# Tuning a minibinder against a Gar1-type RNA binding protein

The starting design is a 90-residue minibinder that lays its first helix across the strands and neighbouring loops of its target, a Gar1-type RNA binding protein from Thermoproteota. All structures and outcomes here are predictions, and none comes from an experiment.

Target sequence: MVRKLGVVLHATRNGYIVVKPEDTKQLPPLGIPVYDRELRKKYGTILDVIGPVDNPLIVVKPESKEILKTVKSGEELYYVPPRPPRRRKRRGGGRPSGRRGKGGRRAPGGAGERRRGGKG

Starting design: MSREEIERSQMLMDELMIAYRRLERGDVEALREFREIMRELMELNPGGYYSRMIRRILEELAERHPDERVRRRVRELIREAYSRKGFFPQ

The predicted pose of the binder on its target:
């Protein structure tokens, strides 16, 4: 799932991209890579958040000097949320029924892909 | 303040914040850049909200930064900033 990070305000002379966030109340964690909408061009990674709590700006460390030199004000940047959505499986809320369950714990050994690998 | 001065103020503040964060992480190489940006800000004097933010940043660095050279240079910047009429409002 792709989310809009925000819009590029400018590149700074000291080598960073400053982004105005789309949603000031839902900011991604630091270290997250940032892309175009199609996830084809990596612009860099989120380094920091600056400014006041009610008007934050996102600092992106550019992937390369070419990205820094060519990025334009108004470009829309995107990211992929780092953690999966909360699973909607039936968990029973942790209510053991008093069975000493054996949790026959079959790791999906070797299958490797636990989820949408290759779903397109 | 002219449109150009507003845009330059925003650029300088963003650069200052970035250099400040590098200093907080122990990258003392950012000190020269921080000082240069501060001098540009003192000449431009962007006012109000920025002045309060700048004061807080300088005080935090001067008091709490682990490197004594950083603390000393920032104290020099504080004195310079206070000597400029109107840079730090009461």
């Amino acid at each position: 799932m792709v989310r809009k990070l925000g819009v590029v305000l400018h590149a700074t002379r000291n080598g960073y991209i400053v982004v105005k966030p789309e949603d000031t109340k839902q900011l991604p964690p630091l270290g997250i890579p940032v892309y175009d909408r199609e996830l084809r061009k990596k612009y860099g990674t989120i380094l920091d958040v600056i400014g006041p709590v009610d008007n934050p700006l996102i600092v992106v460390k550019p992937e390369s000097k070419e990205i820094l030199k060519t990025v334009k004000s108004g470009e829309e940047l995107y990211y992929v949320p780092p953690r999966p959505p909360r699973r909607r499986k039936r968990r029973g809320g942790g209510r053991p029924s008093g069975r000493r369950g054996k949790g026959g714990r079959r790791a999906p050994g070797g299958a490797g892909e636990r989820r949408r690998g290759g779903k397109g | 303040m002219s449109r150009e001065e507003i845009e330059r103020s925003q650029m300088l503040m963003d650069e200052l914040m970035i250099a400040y964060r590098r200093l907080e992480r122990g990258d003392v190489e950012a000190l020269r850049e921080f000082r240069e940006i501060m001098r540009e800000l003192m000449e431009l004097n962007p006012g109000g909200y920025y002045s309060r933010m700048i004061r807080r940043i300088l005080e935090e660095l001067a008091e709490r930064h682990p490197d004594e050279r950083v603390r000393r240079r920032v104290r020099e910047l504080i004195r310079e900033a206070y000597s400029r009429k109107g840079f730090f409002p009461q």

On the binder's first helix, Met11 and Asp14 meet the target's His10, and Glu15 engages target Thr12 and Arg13. Binder Met17 rests on target Ile50, and binder Ile18 on target Tyr16 and Val59. Further along, the binder's Arg21 and Arg25 form salt bridges with target Asp48. From the second helix, Glu33 touches target Asn14 and Glu40 pairs with target Arg13.

Each step mutates the binder and compares the result with the running best.

## Step 1: Positions 10 and 11

Problem: With isoleucine in place of Gln10 and glutamate in place of Met11, is the binder stronger or weaker than the starting design?

Solution: Much weaker, by prediction. Binder Gln10 only grazes the target's His10, while Met11 lies against it. The variant has no reliable docked position, so its contacts cannot be read, and either mutation could be responsible.

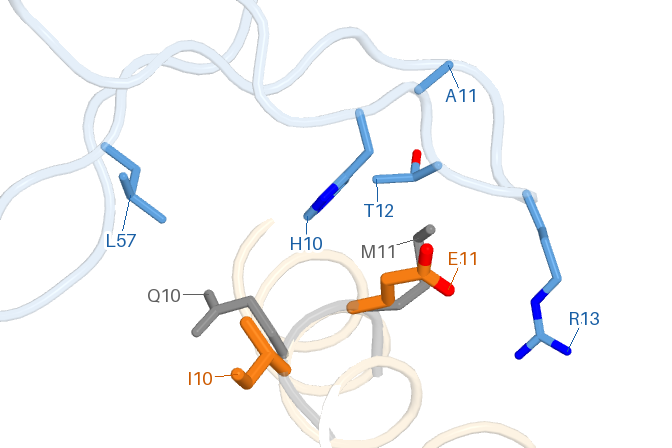
Isoleucine in place of Gln10 and glutamate in place of Met11, overlaid on the earlier pose near target His10, Thr12 and Arg13, with old side chains gray, new ones orange and target residues blue. Each close-up shows one of several predicted models, with close polar atoms joined by dashes; the discussion ignores those that don't recur across predictions.

## Step 2: Positions 12 and 18

Problem: Would tyrosine in place of Leu12 and glutamine in place of Ile18 make the binder better?

Solution: Probably not; it looks far worse. Binder Leu12 hardly reaches target Arg13, but Ile18 sits on target Tyr16 and Val59. The variant cannot be placed with confidence. A polar amide may suit that greasy patch poorly, though the tyrosine could also contribute.

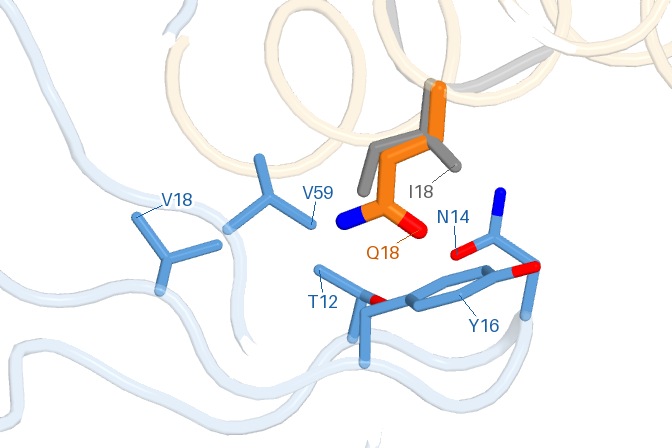
Glutamine in place of Ile18, overlaid on the earlier pose beside target Tyr16, Val18 and Val59.

## Step 3: Positions 11 and 22

Problem: Do lysine in place of Met11 and leucine in place of Arg22 compromise binding?

Solution: They don't; predicted binding strengthens. Lysine keeps methionine's contact with target His10. Leucine settles against target Tyr16, which arginine only brushed, and binder Arg25 picks up contact with target Leu47. Leucine on an aromatic ring is a plausible gain, but neither mutation can take the credit alone. Both are carried forward.

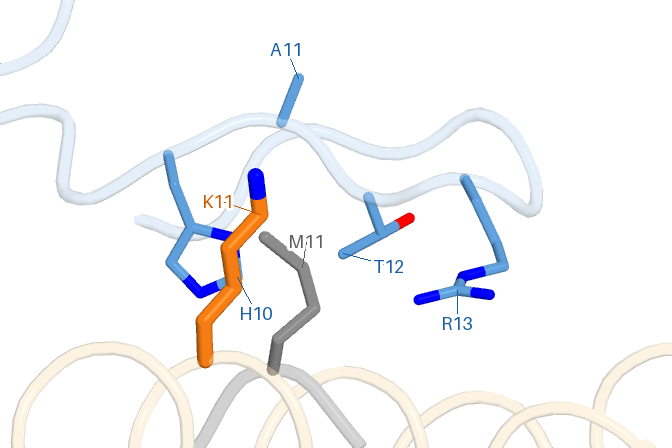
Lysine in place of Met11, with target His10, Thr12 and Arg13.

## Step 4: Position 33

Problem: Does aspartate in place of Glu33 give a stronger binder than the running best, or a weaker one?

Solution: A stronger one, as computed. The shorter acid touches target Asn14 just as glutamate does, and binder Arg25 loses its contact with target Leu47. The contacts don't explain the gain. Asp33 joins the running best.

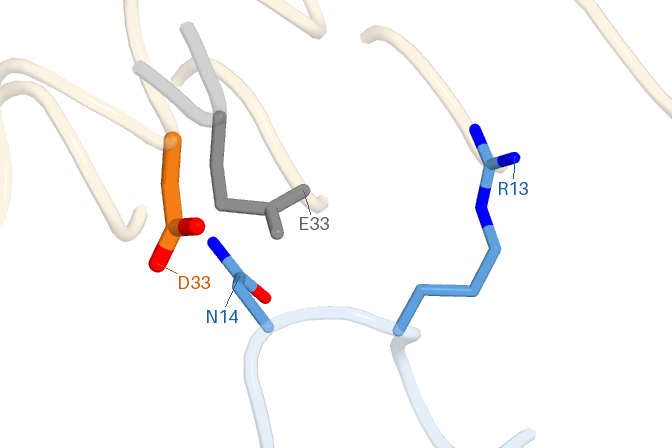
Aspartate in place of Glu33, near target Arg13 and Asn14.

## Step 5: Position 21

Problem: Would glutamine in place of Arg21 improve the binder?

Solution: Probably not; it looks much worse. Arginine forms a salt bridge with target Asp48, whereas the shorter, neutral glutamine only skims target Asp48 and Ile50. The binder shifts, and its Arg25 loses a hydrogen bond to the backbone of target Leu47. The charge pair seems to hold this end of the helix in place.

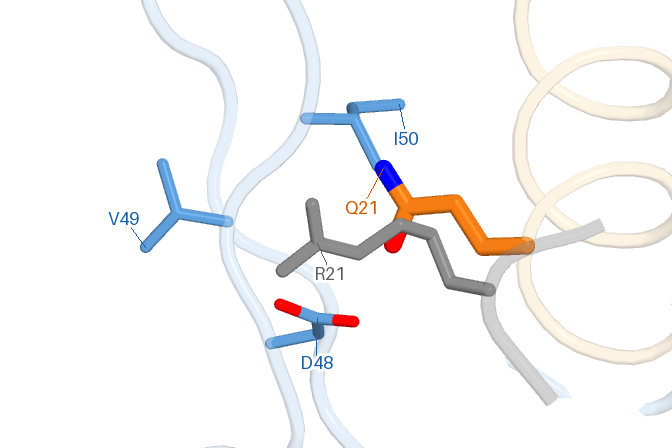
Glutamine in place of Arg21, with target Asp48, Val49 and Ile50.

## Step 6: Position 14

Problem: Does valine in place of Asp14 compromise binding?

Solution: Yes, predicted binding suffers. Aspartate hydrogen-bonds to target His10 and lies against both it and Val18; valine keeps only the Val18 contact. Binder Arg21 gains a hydrogen bond to the backbone of target Val49, while binder Arg25 loses packing against Asp48. The likely cost is that valine has no polar group to offer the histidine.

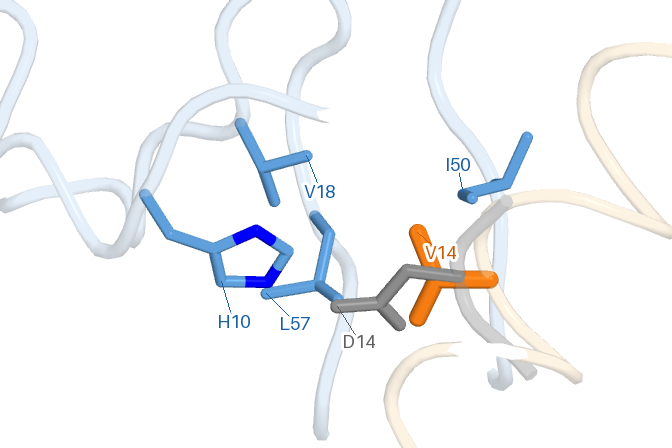
Valine in place of Asp14, among target His10, Val18, Ile50 and Leu57.

## Step 7: Position 19

Problem: Is the variant with methionine in place of Ala19 a stronger or a weaker binder?

Solution: A far weaker one, in the model. Alanine scarcely meets target Asn14, and methionine presses against both Asn14 and Tyr16. Binder Glu15 gains packing on target Arg13 but loses its backbone hydrogen bond with Asn14. The added bulk may be crowding this target loop.

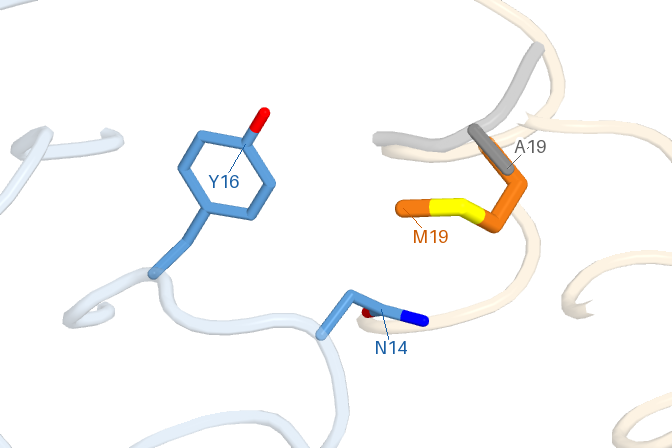
Methionine in place of Ala19, beside target Asn14 and Tyr16.

## Step 8: Position 40

Problem: Would isoleucine in place of Glu40 make the binder better?

Solution: Probably not; it looks worse. Glutamate reaches from the second helix to form a salt bridge with target Arg13. Isoleucine is uncharged and makes only glancing contact, so the lost charge pair is the likely explanation.

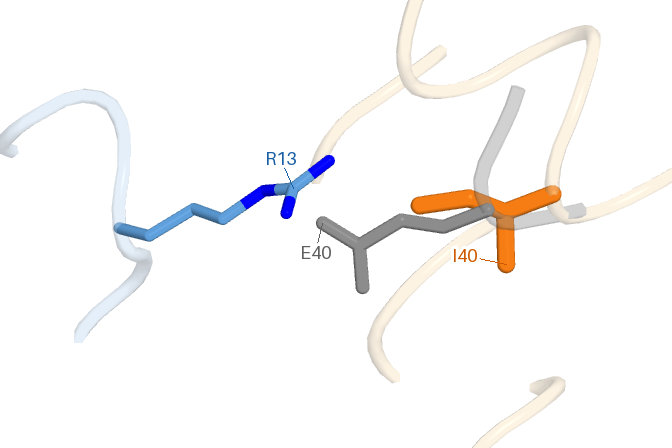
Isoleucine in place of Glu40, with target Arg13.

## Step 9: Positions 12 and 15

Problem: Is binding compromised by aspartate in place of both Leu12 and Glu15?

Solution: Yes, severely, according to the prediction. Binder Leu12 is marginal to the interface, but Glu15 touches target Thr12, bonds to the side chain and backbone of Arg13, and makes a backbone hydrogen bond with Asn14. No dependable pose emerges for the variant. Aspartate may fit this loop poorly despite keeping the charge, or the acid at position 12 may be at fault.

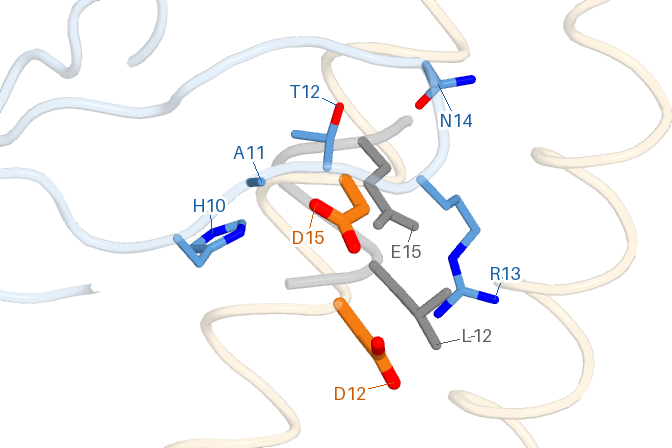
Aspartate in place of both Glu15 and Leu12, near the target stretch from His10 to Asn14.

## Step 10: Position 19

Problem: Does glutamine in place of Ala19 make a stronger binder or a weaker one?

Solution: A much weaker one, by prediction. Glutamine adds a hydrogen bond to target Asn14, and binder Glu36 and Ile37 now reach target Arg13. However, binder Glu15 again loses its backbone bond with Asn14, and binder Arg25 loses its bond to target Leu47 and its packing on Asp48. Greasy and polar replacements both fare badly, which points to size as the problem.

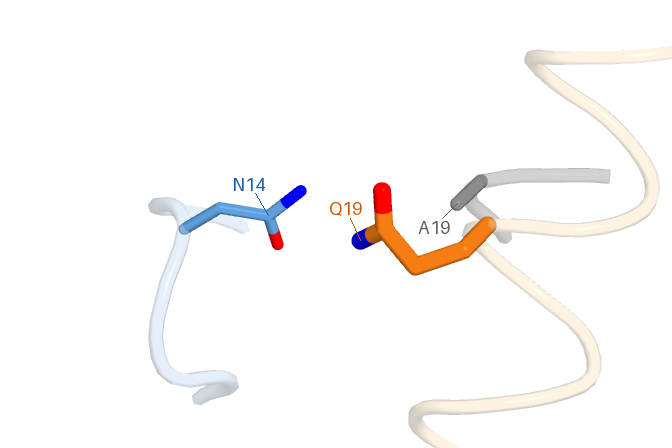
Glutamine in place of Ala19, next to target Asn14.

## Step 11: Position 11

Problem: Would leucine in place of Lys11 improve the binder?

Solution: Probably not; it looks worse. Leucine keeps lysine's contact with target His10 and adds one with Thr12, so the contacts alone don't account for the drop. A flexible side chain with a positive tip may suit this polar spot better.

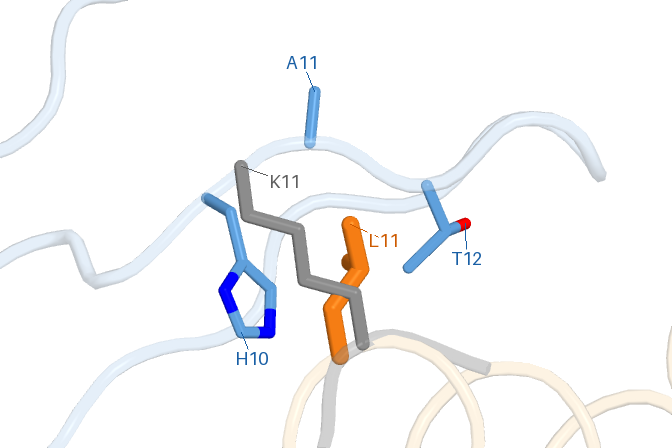
Leucine in place of Lys11, with target His10 and Thr12.

## Step 12: Positions 12 and 18

Problem: Do phenylalanine in place of Leu12 and valine in place of Ile18 compromise binding?

Solution: Yes, predicted binding falls sharply. Phenylalanine has no lasting contact with the target, where leucine grazed Arg13. Valine keeps isoleucine's partners, target Tyr16 and Val59, and binder Glu15 gains packing on Arg13. The smaller valine may fill the patch less well, but this pair also changes Leu12, as do the poor variants of steps 2 and 9.

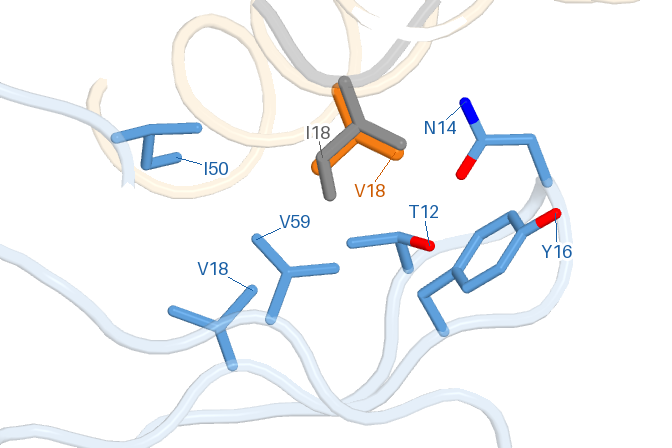
Valine in place of Ile18, with target Tyr16, Val18, Ile50 and Val59.

## Step 13: Positions 17 and 25

Problem: With isoleucine in place of Met17 and tryptophan in place of Arg25, is the binder stronger or weaker?

Solution: Weaker, as modelled. Isoleucine still rests on target Ile50. Tryptophan lies against target Leu47 and Asp48, but gives up arginine's hydrogen bond to the former's backbone and salt bridge to the latter. The pose moves: binder Glu15 and Glu36 gain contacts with target Arg13, and binder Ile18 meets target Asn14 as Asp33 leaves it. Losing arginine's polar bonds is a plausible cause, though position 17 may share the blame.

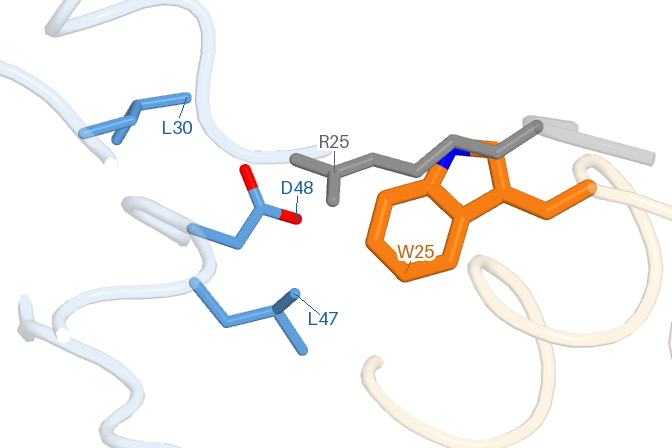
Tryptophan in place of Arg25, near target Leu30, Leu47 and Asp48.

## Step 14: Position 25

Problem: Would isoleucine in place of Arg25 make the binder better?

Solution: Probably not; it looks far worse. Arginine's bonds to target Leu47 and Asp48 disappear, and isoleucine finds no stable contact of its own. The binder shifts, with its Glu15 and Ile37 now resting on target Arg13. This lone mutation suggests that arginine's reach and charge both matter, and tryptophan may have fared less badly because it still reaches the surface.

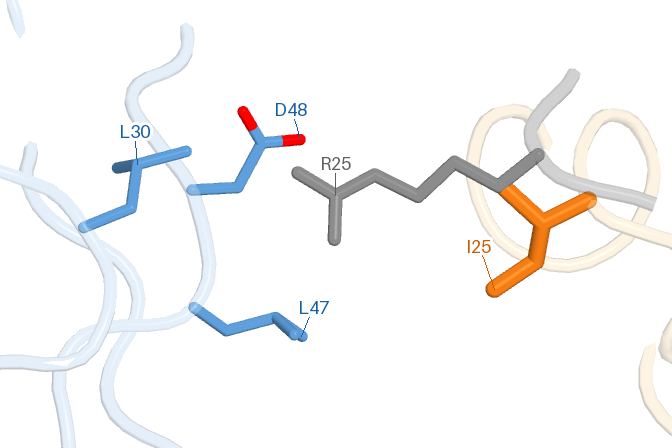
Isoleucine in place of Arg25, near target Leu30, Leu47 and Asp48.

## Step 15: Position 14

Problem: Does histidine in place of Asp14 compromise binding?

Solution: It doesn't; binding is predicted to strengthen. Histidine keeps the hydrogen bond to target His10 and the packing on His10 and Val18, and it also reaches target Leu57. Binder Glu15 gains contact with target Asn14. The ring appears to supply the polar group that valine lacked while covering more hydrophobic surface than aspartate. His14 is carried forward.

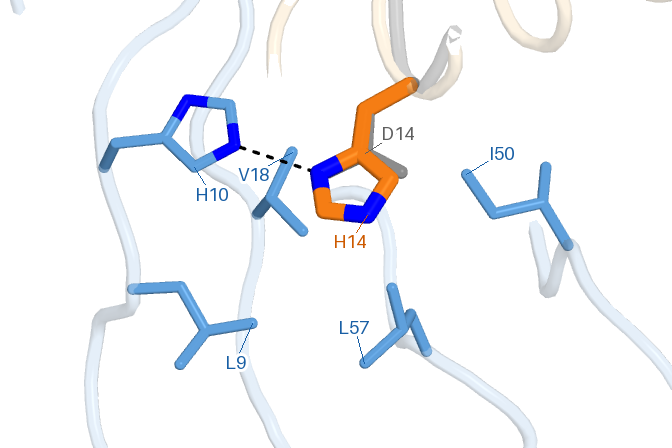
Histidine in place of Asp14, among target His10, Val18, Ile50 and Leu57.

## Step 16: Position 15

Problem: Is the variant with alanine in place of Glu15 a stronger or a weaker binder?

Solution: A far weaker one, by computation. Glutamate packs against target Thr12 and Asn14 and bonds to Arg13 and Asn14. With alanine, the model finds no convincing placement. A lone methyl group is probably too little to support the target loop.

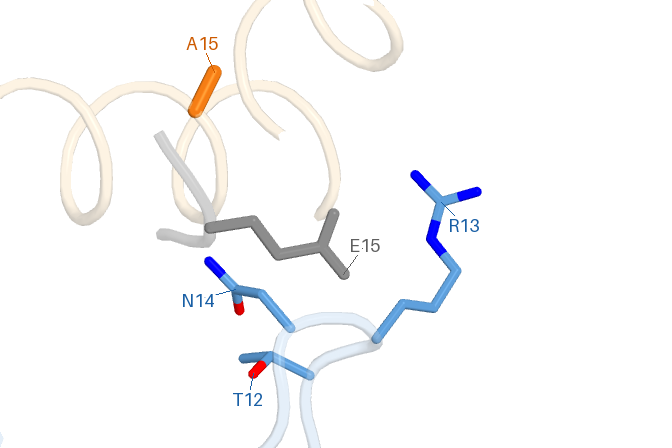
Alanine in place of Glu15, overlaid on the earlier pose beside target Thr12, Arg13 and Asn14.

## Step 17: Position 15

Problem: Would threonine in place of Glu15 improve the binder?

Solution: Probably not; it looks about the same, and Glu15 stays. Threonine gives up the salt bridge and hydrogen bond to target Arg13, yet keeps the packing on Thr12 and Asn14 and the backbone bond with Asn14. Together with the alanine and aspartate variants, this suggests that fitting the loop matters more than carrying a negative charge.

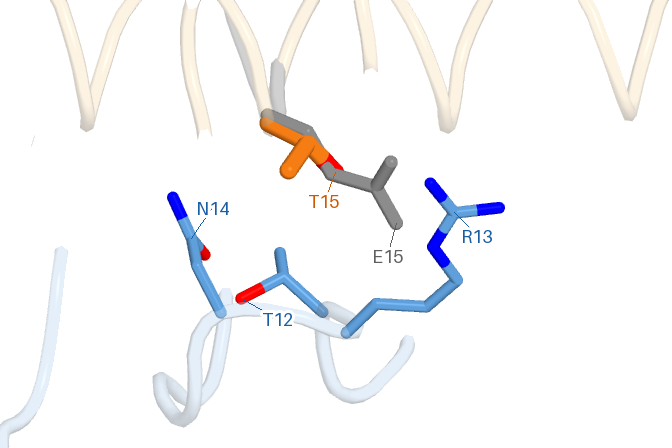
Threonine in place of Glu15, with target Thr12, Arg13 and Asn14.

## The final design

The overall best comes from step 15. It carries lysine in place of Met11, histidine in place of Asp14, leucine in place of Arg22 and aspartate in place of Glu33. It is predicted to bind far better than the starting design, with a confidently modelled interface.

Final design: MSREEIERSQKLMHELMIAYRLLERGDVEALRDFREIMRELMELNPGGYYSRMIRRILEELAERHPDERVRRRVRELIREAYSRKGFFPQ

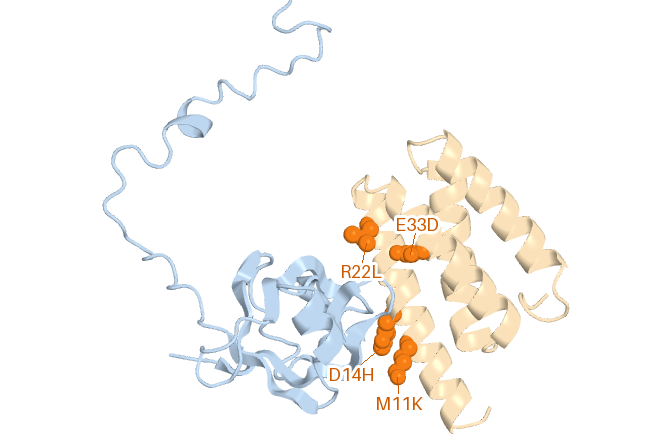
The final complex, with the target pale blue, the binder pale orange and the side chains that differ from the start as orange spheres.

## What this target wants

The predictions favor a helix with a hydrophobic middle and polar anchors on either side. At one end, binder Arg21 and Arg25 pair with target Asp48. At the other, binder position 14 does best with histidine, which bonds to target His10 while covering Val18 and Leu57, and lysine beats leucine at position 11.

Between them, binder Met17, Ile18 and Leu22 cover target Ile50, Val59 and Tyr16, although none is tested alone. Along the target's loop at Arg13 and Asn14, the predictions favor glutamate or threonine at binder position 15, a small alanine at 19, aspartate over glutamate at 33, and glutamate at 40.

They argue against replacing either anchoring arginine with a neutral residue, enlarging position 19, trimming position 15 to alanine, or putting a purely greasy side chain at 14 or 40. Changes to binder Leu12 also deserve caution, though they appear only alongside other mutations. Several variants gain contacts and still fare worse, so a new contact is best judged by what it displaces.